Target, the tRNA methyltransferase TrmJ from Comamonadaceae (possibly a single domain): METRFVLINTSHAGNVGAAARAMRVMGFDDLVLVAPRWSDVLTRDETVQRASGALDVLERARIVATLDEALEGMSYLCATAMTPRDFGPPTFSPREHLGALAQSPHSVAFLFGSERFGMSNDDVYRCHAALTIPTDPEFGSLNLGAAIQVIAYEWRTALGGFATDAVRPEPVTRLADARAVAGMLQHWEQSLVQIGFLDPEAPKKLMPRLNQMFNRAQLSPEEIHILRGVAKAMAEAASKAKP

Starting binder, a nanobody numbered sequentially along its chain: QVQLQESGGGLVQAGGSLRLSCAASGSLFSLSRAGWYRQAPGKEREFVAGINSSGSTDYADSVKGRFTISRDNAKNTVYLQMNSLKPEDTAVYYCAVWLPLAPGGGGRGYLYFLYWGQGTQVTVSS

Predicted complex (target, then binder):
């Protein structure tokens, strides 16, 4: 049930920092670099600057010499690719694949190749699946940091996401029972007759239609009280108008 | 559980031939992708050949023209025909298959899972 991001042969310090940031924003902190261009990349000024406060990810990060070392403890390996491949692992978008994967018991590694060359065939063929981010076919260039952010977001979402602080209407927590709805409708029927809207000698289908409408509304007890108040007010208004 | 059984390895003189087989248990093999890897002592495992569900193939440069990968879906089997063998081909050869299976843990749908065989030794003497 762990998540690891593996960057293979990364050549630009900025992309390492961007990766750390993208991971941290989505609550991931296991970053492994396989044979990066610079052996001191985790401490370079550009890396620290681009991590933008995600220093805990950089502090935990590891540099290893081989992909085998990076993959210890991982049971499902996802390669990344710009285009689908015909051989080796099948290719999916993150949206297609990650939902099912998140429901599995696997510890998952997401693998990213170098900025210039991507992942080698040897590395891709070791993976269970490959991920390709769908882009505009007329402009499909997506930089490494952005690709990592998209995959981190999609994976966090598949795992259940983070709560938002959005203001929401208070949910209806208890519905009025059928007896309460029927009582309210009977009250409405009486008031509609009193105001002259419903003719009891030619009622047509008014009350069955109202019954169906209010049953769809999923009324709370508080809403029943409101609707009974409306019925009372109608009847009272009608009483005052008669001589 | 999916299991892979390799066979066909052994000792052969340079210039000779061997045919490796990999039989997979389970269903949906016709949708699988498969390949062969090899590992010599002290080296990382390297790609040798791959085949997709439609029968299209790919090869490492070091084996192009000498090795041929093929599949028989009726027998759930992948083959590697190895001709013009060289001492440099000496390694343990592993079958790899990507099969669509249930994800486990009660999830719905299918994931592709990579399975490895136990390996078969190929030794090419000079």
């Amino acid at each position: 049930m762990e998540t690891r991001f593996v960057l293979i042969n990364t050549s630009h310090a900025g992309n390492v920092g961007a990766a750390a940031r993208a991971m941290r924003v989505m609550g991931f902190d296991d970053l492994v670099l396989v044979a990066p261009r610079w052996s001191d990349v985790l401490t370079r000024d550009e890396t620290v600057q681009r991590a933008s406060g995600a220093l805990d990810v950089l502090e935990r990060a590891r540099i290893v010499a081989t992909l085998d070392e990076a993959l210890e403890g991982m049971s499902y390996l996802c390669a990344t690719a710009m285009t689908p491949r015909d051989f080796g692992p099948p290719t999916f978008s993150p949206r297609e694949h990650l939902g099912a994967l998140a429901q599995s018991p696997h510890s998952v590694a997401f693998l990213f190749g170098s900025e210039r060359f991507g992942m080698s065939n040897d590395d891709v063929y070791r993976c269970h699946a490959a991920l390709t981010i769908p882009t505009d076919p007329e402009f499909g260039s997506l930089n490494l940091g952005a690709a990592i952010q998209v995959i981190a977001y999609e994976w966090r979402t598949a795992l259940g996401g983070f709560a938002t602080d959005a203001v929401r209407p208070e949910p209806v927590t208890r519905l009025a029972d059928a007896r309460a709805v029927a009582g309210m409708l009977q009250h409405w029927e009486q008031s509609l007759v009193q105001i002259g809207f419903l003719d009891p000698e030619a009622p047509k289908k008014l009350m069955p239609r109202l019954n169906q409408m209010f049953n769809r509304a999923q009324l709370s007890p508080e809403e029943i009280h409101i609707l009974r108040g409306v019925a009372k007010a109608m009847a009272e208004a009608a009483s005052k108008a008669k001589p | 559980q999916v299991q892979l059984q390799e066979s066909g390895g052994g000792l052969v003189q340079a210039g000779g031939s061997l045919r490796l087989s990999c039989a997979a248990s389970g269903s949906l093999f016709s949708l699988s992708r498969a390949g062969w890897y090899r590992q010599a002592p002290g080296k990382e495992r390297e790609f040798v050949a791959g085949i997709n569900s439609s029968g299209s193939t790919d090869y490492a440069d070091s084996v192009k023209g000498r090795f041929t990968i093929s599949r028989d879906n009726a027998k759930n089997t992948v083959y590697l025909q190895m001709n013009s063998l060289k001492p440099e081909d000496t390694a343990v050869y592993y079958c790899a298959v990507w099969l669509p299976l249930a994800p486990g843990g009660g999830g719905r749908g299918y994931l592709y899972f990579l399975y490895w065989g136990q390996g078969t030794q190929v030794t090419v003497s000079s």

The target site spans the Asp86–Phe92 loop, helices bearing His97, Ala100, Leu101 and Tyr125, the strand residue Tyr76, and loop residues His106 and His128. The nanobody meets it with framework side chains and its three variable loops, CDR1 to CDR3. All structures and binding outcomes here are computational estimates, and none has been measured. Each trial modifies the current lead, the best design so far.

## Trial 1: positions 33 and 114

With threonine in place of Arg33 (CDR1) and proline in place of Leu114 (CDR3), predicted affinity increases, and the pair becomes part of the current lead. Arg33 hydrogen-bonds to the target's backbone at Arg85, Gly88 and Pro89, whereas threonine only grazes that loop. Proline keeps leucine's contact with target His128 but leaves Arg126. Binder Phe47, Leu111 and Phe113 gain packing while CDR2 loses contacts, so a better overall fit may outweigh the lost bonds.

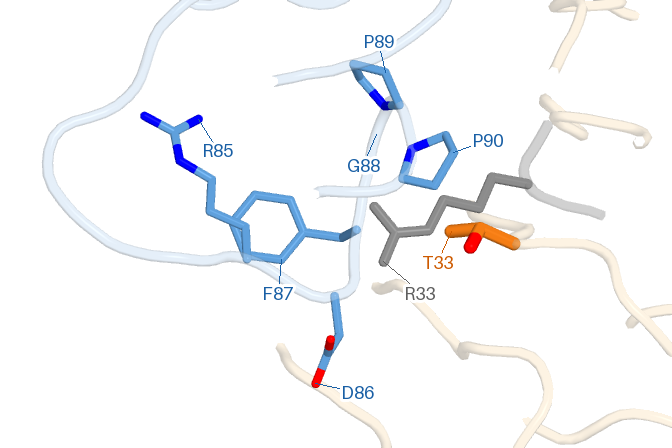
Threonine in place of Arg33 beside target Arg85–Pro90, with the old side chain gray, the new one orange and target residues blue. Each close-up shows one of several predicted models, with close polar atoms joined by dashes; the text goes by what most predictions agree on, which may be fewer bonds.

## Trial 2: positions 110 and 114

Phenylalanine in place of Tyr110 and alanine in place of Pro114, both in CDR3, come out far behind in the prediction. No reliable pose emerges. Tyr110 only brushes the target, while Pro114 rests against target His128. Losing proline's backbone constraint could matter, but the replacements cannot be separated.

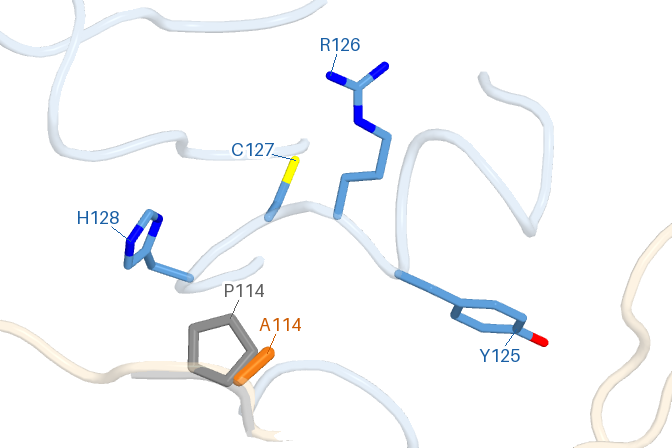
Alanine in place of Pro114, overlaid on the earlier pose near target Tyr125–His128.

## Trial 3: positions 58 and 111

Arginine in place of Asp58 (CDR2) with glutamate in place of Leu111 (CDR3) is strongly disfavored by the calculation. The complex cannot be modelled confidently. In the lead, Asp58 touches target Phe87, and Leu111 nestles against target Tyr76, Ala100 and Leu101. Burying a charge in that hydrophobic patch is probably costly, though arginine may contribute.

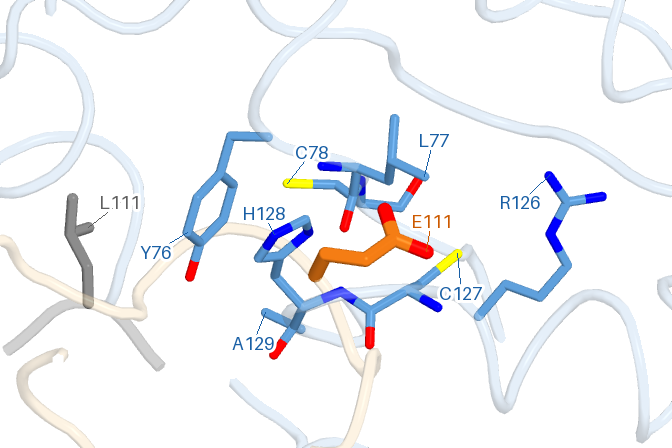
Glutamate in place of Leu111, overlaid on the earlier pose near target Tyr76–Cys78 and Arg126–Ala129.

## Trial 4: positions 99 and 110

For valine in place of Leu99 and phenylalanine in place of Tyr110, both in CDR3, the predicted effect is positive, and both are carried forward. Position 99 makes no lasting contact, and either ring at 110 merely skims target His97 and Ala100. The benefit seems indirect: binder Tyr37 gains a hydrogen bond to the target's Phe87 backbone, and binder Tyr112 reaches His97. Tolerance of Phe110 here casts suspicion on Ala114 in trial 2.

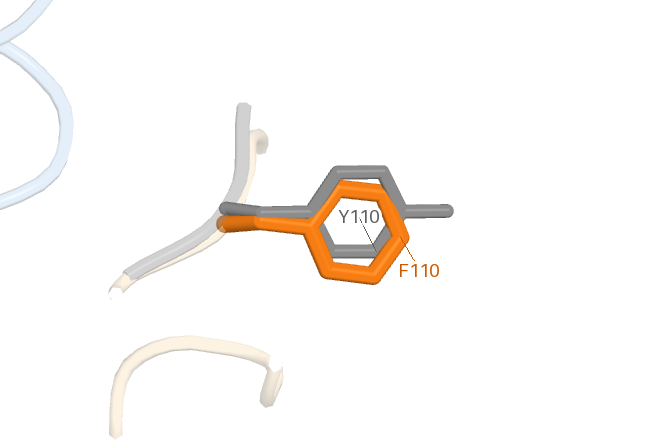
Phenylalanine in place of Tyr110, with no target residue near enough to draw.

## Trial 5: positions 33 and 114

With arginine in place of Thr33 and leucine in place of Pro114, the starting residues return and predicted affinity decreases sharply. Thr33 now lies against target Phe87; arginine adds bonds to the target's Arg85 and Pro89 backbone, and leucine regains target Arg126. However, the new contacts from trial 4 vanish, as does binder Phe113's packing against target Tyr76. Local gains apparently come at the expense of the wider interface.

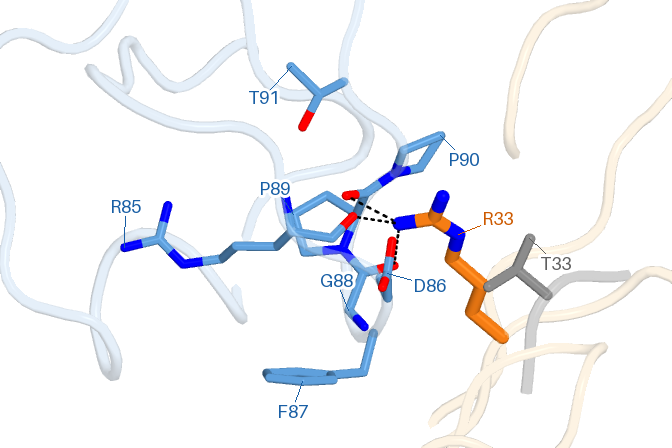
Arginine in place of Thr33 beside target Arg85–Thr91.

## Trial 6: positions 54 and 104

Leucine in place of Ser54 (CDR2) and arginine in place of Gly104 (CDR3) come out behind in the prediction. Position 54 has no consistent contact either way. Glycine lightly touches target Gln103–Pro105, and arginine only Gln103. These contacts explain little; exposed leucine or reduced loop flexibility may be responsible.

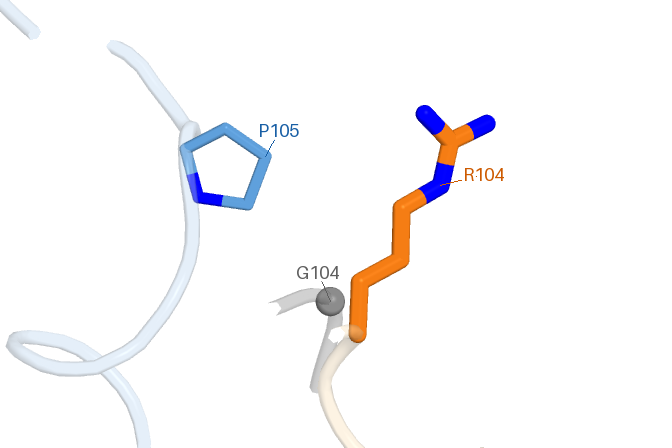
Arginine in place of Gly104 near target Pro105.

## Trial 7: positions 52 and 114

The predicted effect of phenylalanine in place of Asn52 (CDR2) and isoleucine in place of Pro114 is strongly negative. The lead sets Asn52 against target Phe87 and Pro114 against target His128, but the variant has no dependable pose. Either larger side chain might crowd its neighbor.

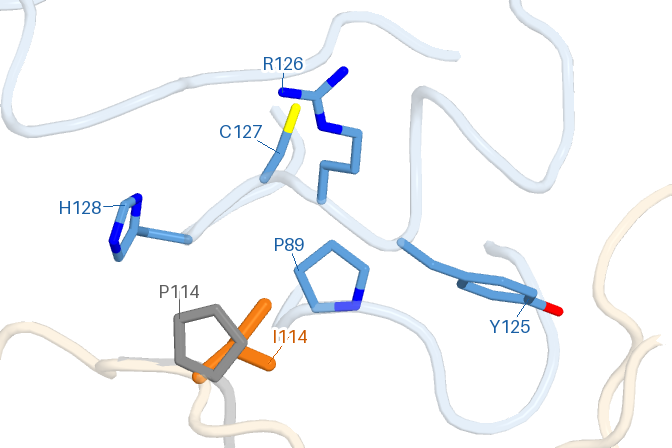
Isoleucine in place of Pro114 near target Pro89 and Tyr125–His128.

## Trial 8: positions 58 and 112

Glycine in place of Asp58 with leucine in place of Tyr112 (CDR3) falls far behind in the prediction. Glycine scarcely reaches target Phe87. Leucine retains the backbone hydrogen bond to target Tyr76 and packing against Pro90 and Phe92, but misses His97. Binder Trp98 also loses target Tyr125. The smaller side chains probably leave the interface underfilled.

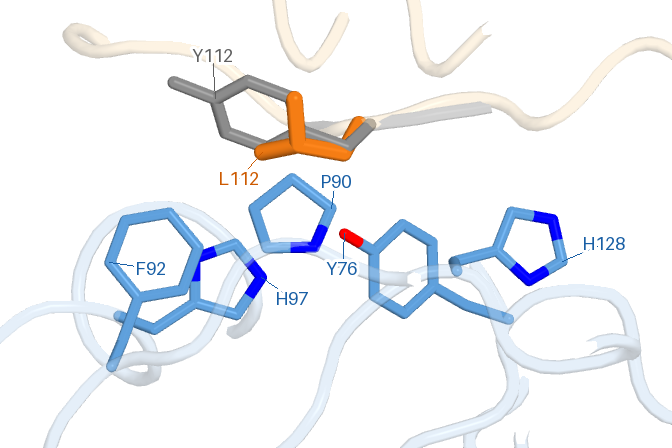
Leucine in place of Tyr112 among target Tyr76, Pro90, Phe92, His97 and His128.

## Trial 9: positions 58 and 113

With glutamine in place of both Asp58 and Phe113 (CDR3), predicted affinity decreases. Gln58 keeps target Phe87 and adds Asp86. Phe113 fits against target Tyr76, His106 and His128, whereas Gln113 only grazes His128, and binder Tyr112 loses target His97. Lost aromatic packing is the likelier cause.

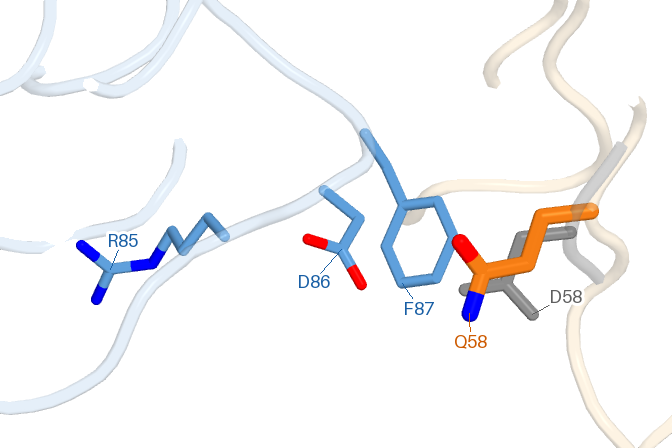
Glutamine in place of Asp58 beside target Arg85–Phe87.

## Trial 10: positions 110 and 114

The calculation strongly disfavors proline in place of Phe110 with leucine in place of Pro114. No convincing pose remains. Phe110 has little target contact to lose, so CDR3 may be distorted by restricting its backbone there while freeing it beside target His128.

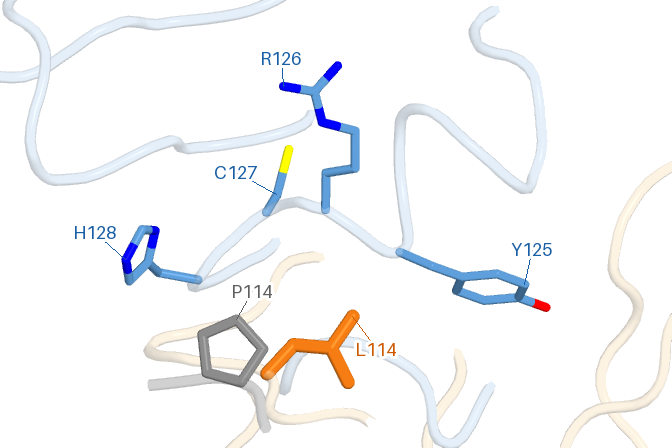
Leucine in place of Pro114, overlaid on the earlier pose near target Tyr125–His128.

## Trial 11: positions 98 and 114

Methionine in place of Trp98 (CDR3) and tyrosine in place of Pro114 have a large negative predicted effect. The binder's placement becomes uncertain. Trp98 spans target Gly88–Pro90, Tyr125 and His128 and hydrogen-bonds to the Cys127 backbone. Methionine lacks its broad ring and NH donor, although tyrosine could also crowd target His128.

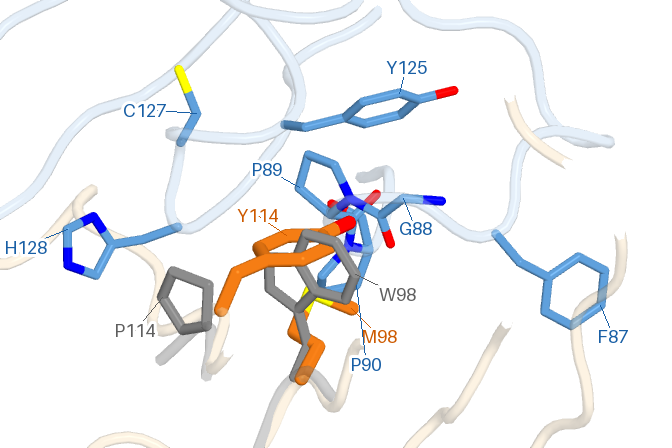
Methionine in place of Trp98 and tyrosine in place of Pro114, overlaid on the earlier pose near target Phe87–Pro90, Tyr125, Cys127 and His128.

## Trial 12: positions 33 and 114

Given tyrosine in place of Thr33 and leucine in place of Pro114, predicted affinity decreases steeply. No trustworthy pose is found. Compact residues touching target Phe87 and His128 both give way to bulkier ones, so crowding is plausible, as in trial 5.

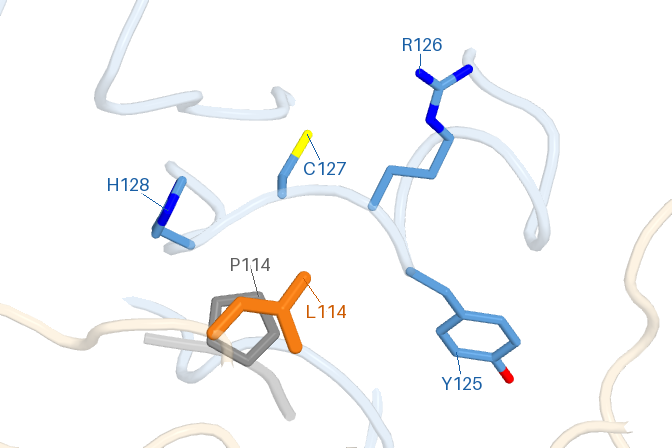
Leucine in place of Pro114 near target Tyr125–His128.

## Trial 13: positions 104 and 111

Aspartate in place of Gly104 with alanine in place of Leu111 is heavily disfavored by the calculation. The model yields no reliable arrangement. Gly104 is peripheral, but alanine is probably too short to cover target Tyr76, Ala100 and Leu101 as leucine does. The added charge may also contribute.

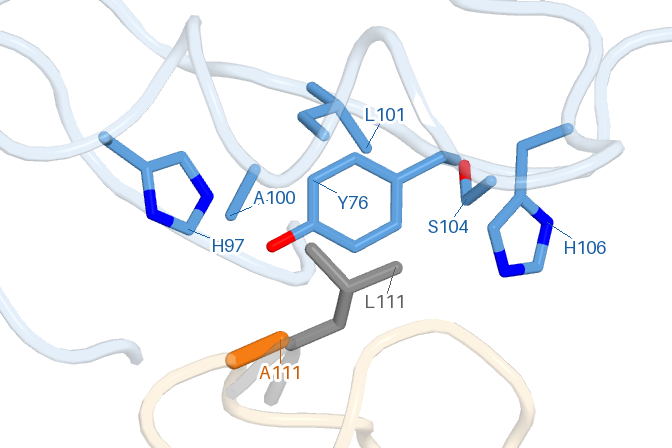
Alanine in place of Leu111 near target Tyr76, His97, Ala100, Leu101, Ser104 and His106.

## Trial 14: positions 28 and 34

Glycine in place of Leu28 and valine in place of Ala34, both in CDR1, come out ahead in the prediction and join the current lead. Neither original residue steadily touches the target, and only valine brushes its Phe87. The backbone of binder Arg108 gains a hydrogen bond to target Gln103, while binder Tyr37 loses its bond to Phe87. Contacts leave the gain largely unexplained; altered loop shape is one possibility.

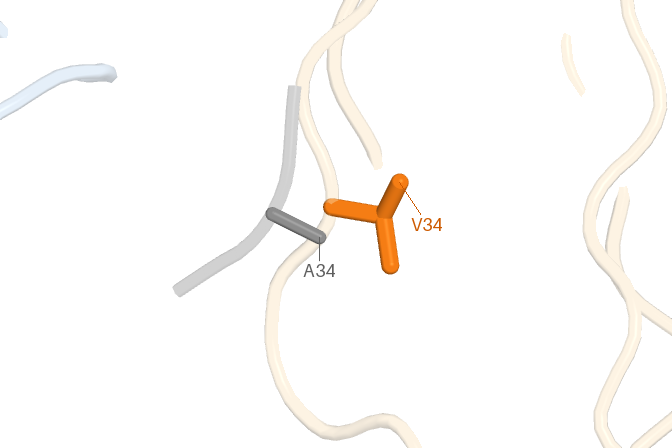
Valine in place of Ala34, with no target residue close enough to show.

## Trial 15: positions 109 and 112

With proline in place of both Gly109 and Tyr112 in CDR3, the predicted effect is severely negative. The pose cannot be assigned confidently. Gly109 only skims target Ala100, but Tyr112 grips target Pro90, Phe92 and His97 and bonds through its backbone to Tyr76. Proline lacks both an aromatic ring and a backbone NH, and either replacement could bend the loop away.

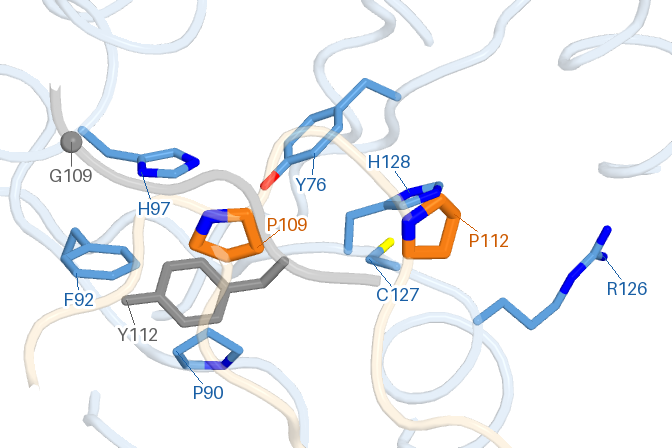
Prolines in place of Gly109 and Tyr112, overlaid on the earlier pose near target Tyr76, Pro90, Phe92, His97 and Arg126–His128.

## Trial 16: positions 107 and 113

Serine in place of Gly107 and methionine in place of Phe113, both in CDR3, come out far behind in the prediction. Serine sits closer against target Gln103 than glycine does, but binder Arg108 loses its bond there. Methionine keeps target His128 while abandoning Tyr76 and His106, suggesting, like trial 9, that this spot suits a flat ring.

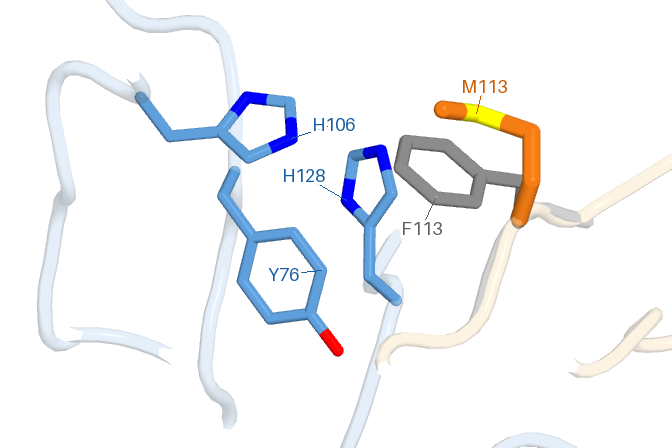
Methionine in place of Phe113 beside target Tyr76, His106 and His128.

## What the predictions favor

The best design overall, from trial 14: QVQLQESGGGLVQAGGSLRLSCAASGSGFSLSTVGWYRQAPGKEREFVAGINSSGSTDYADSVKGRFTISRDNAKNTVYLQMNSLKPEDTAVYYCAVWVPLAPGGGGRGFLYFPYWGQGTQVTVSS

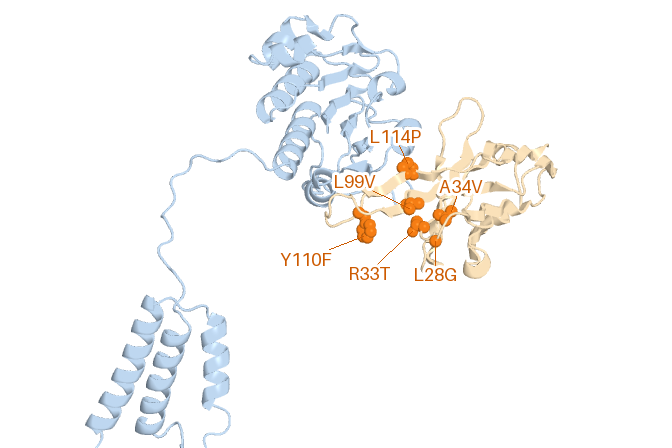
The final complex, with the target pale blue, the binder pale orange and side chains differing from the start as orange spheres.

This design carries Gly28, Thr33, Val34, Val99, Phe110 and Pro114. It comes out far ahead of the start in the prediction, with a moderately confident interface. Because replacements come in pairs, individual preferences remain inferences.

The predictions favor a hydrophobic, aromatic CDR3: tryptophan at 98 bridging target Pro90, Tyr125 and His128; leucine at 111 covering target Tyr76, Ala100 and Leu101; tyrosine at 112 reaching target Phe92 and His97; phenylalanine at 113 against target Tyr76 and His106; and proline at 114 beside target His128. Around this core, compact Thr33, Phe47 and Asp58 of the binder meet target Phe87, although Asp58 lies near the like-charged target Asp86. Framework Tyr37, Arg45 and Trp116 surround target Tyr125.

The calculations argue against charge or truncation at binder position 111, losing the rings at 98, 112 or 113, bulk at 33, and replacing Pro114 or the CDR3 glycines tested. They favor preserving this broad packed surface over adding isolated hydrogen bonds.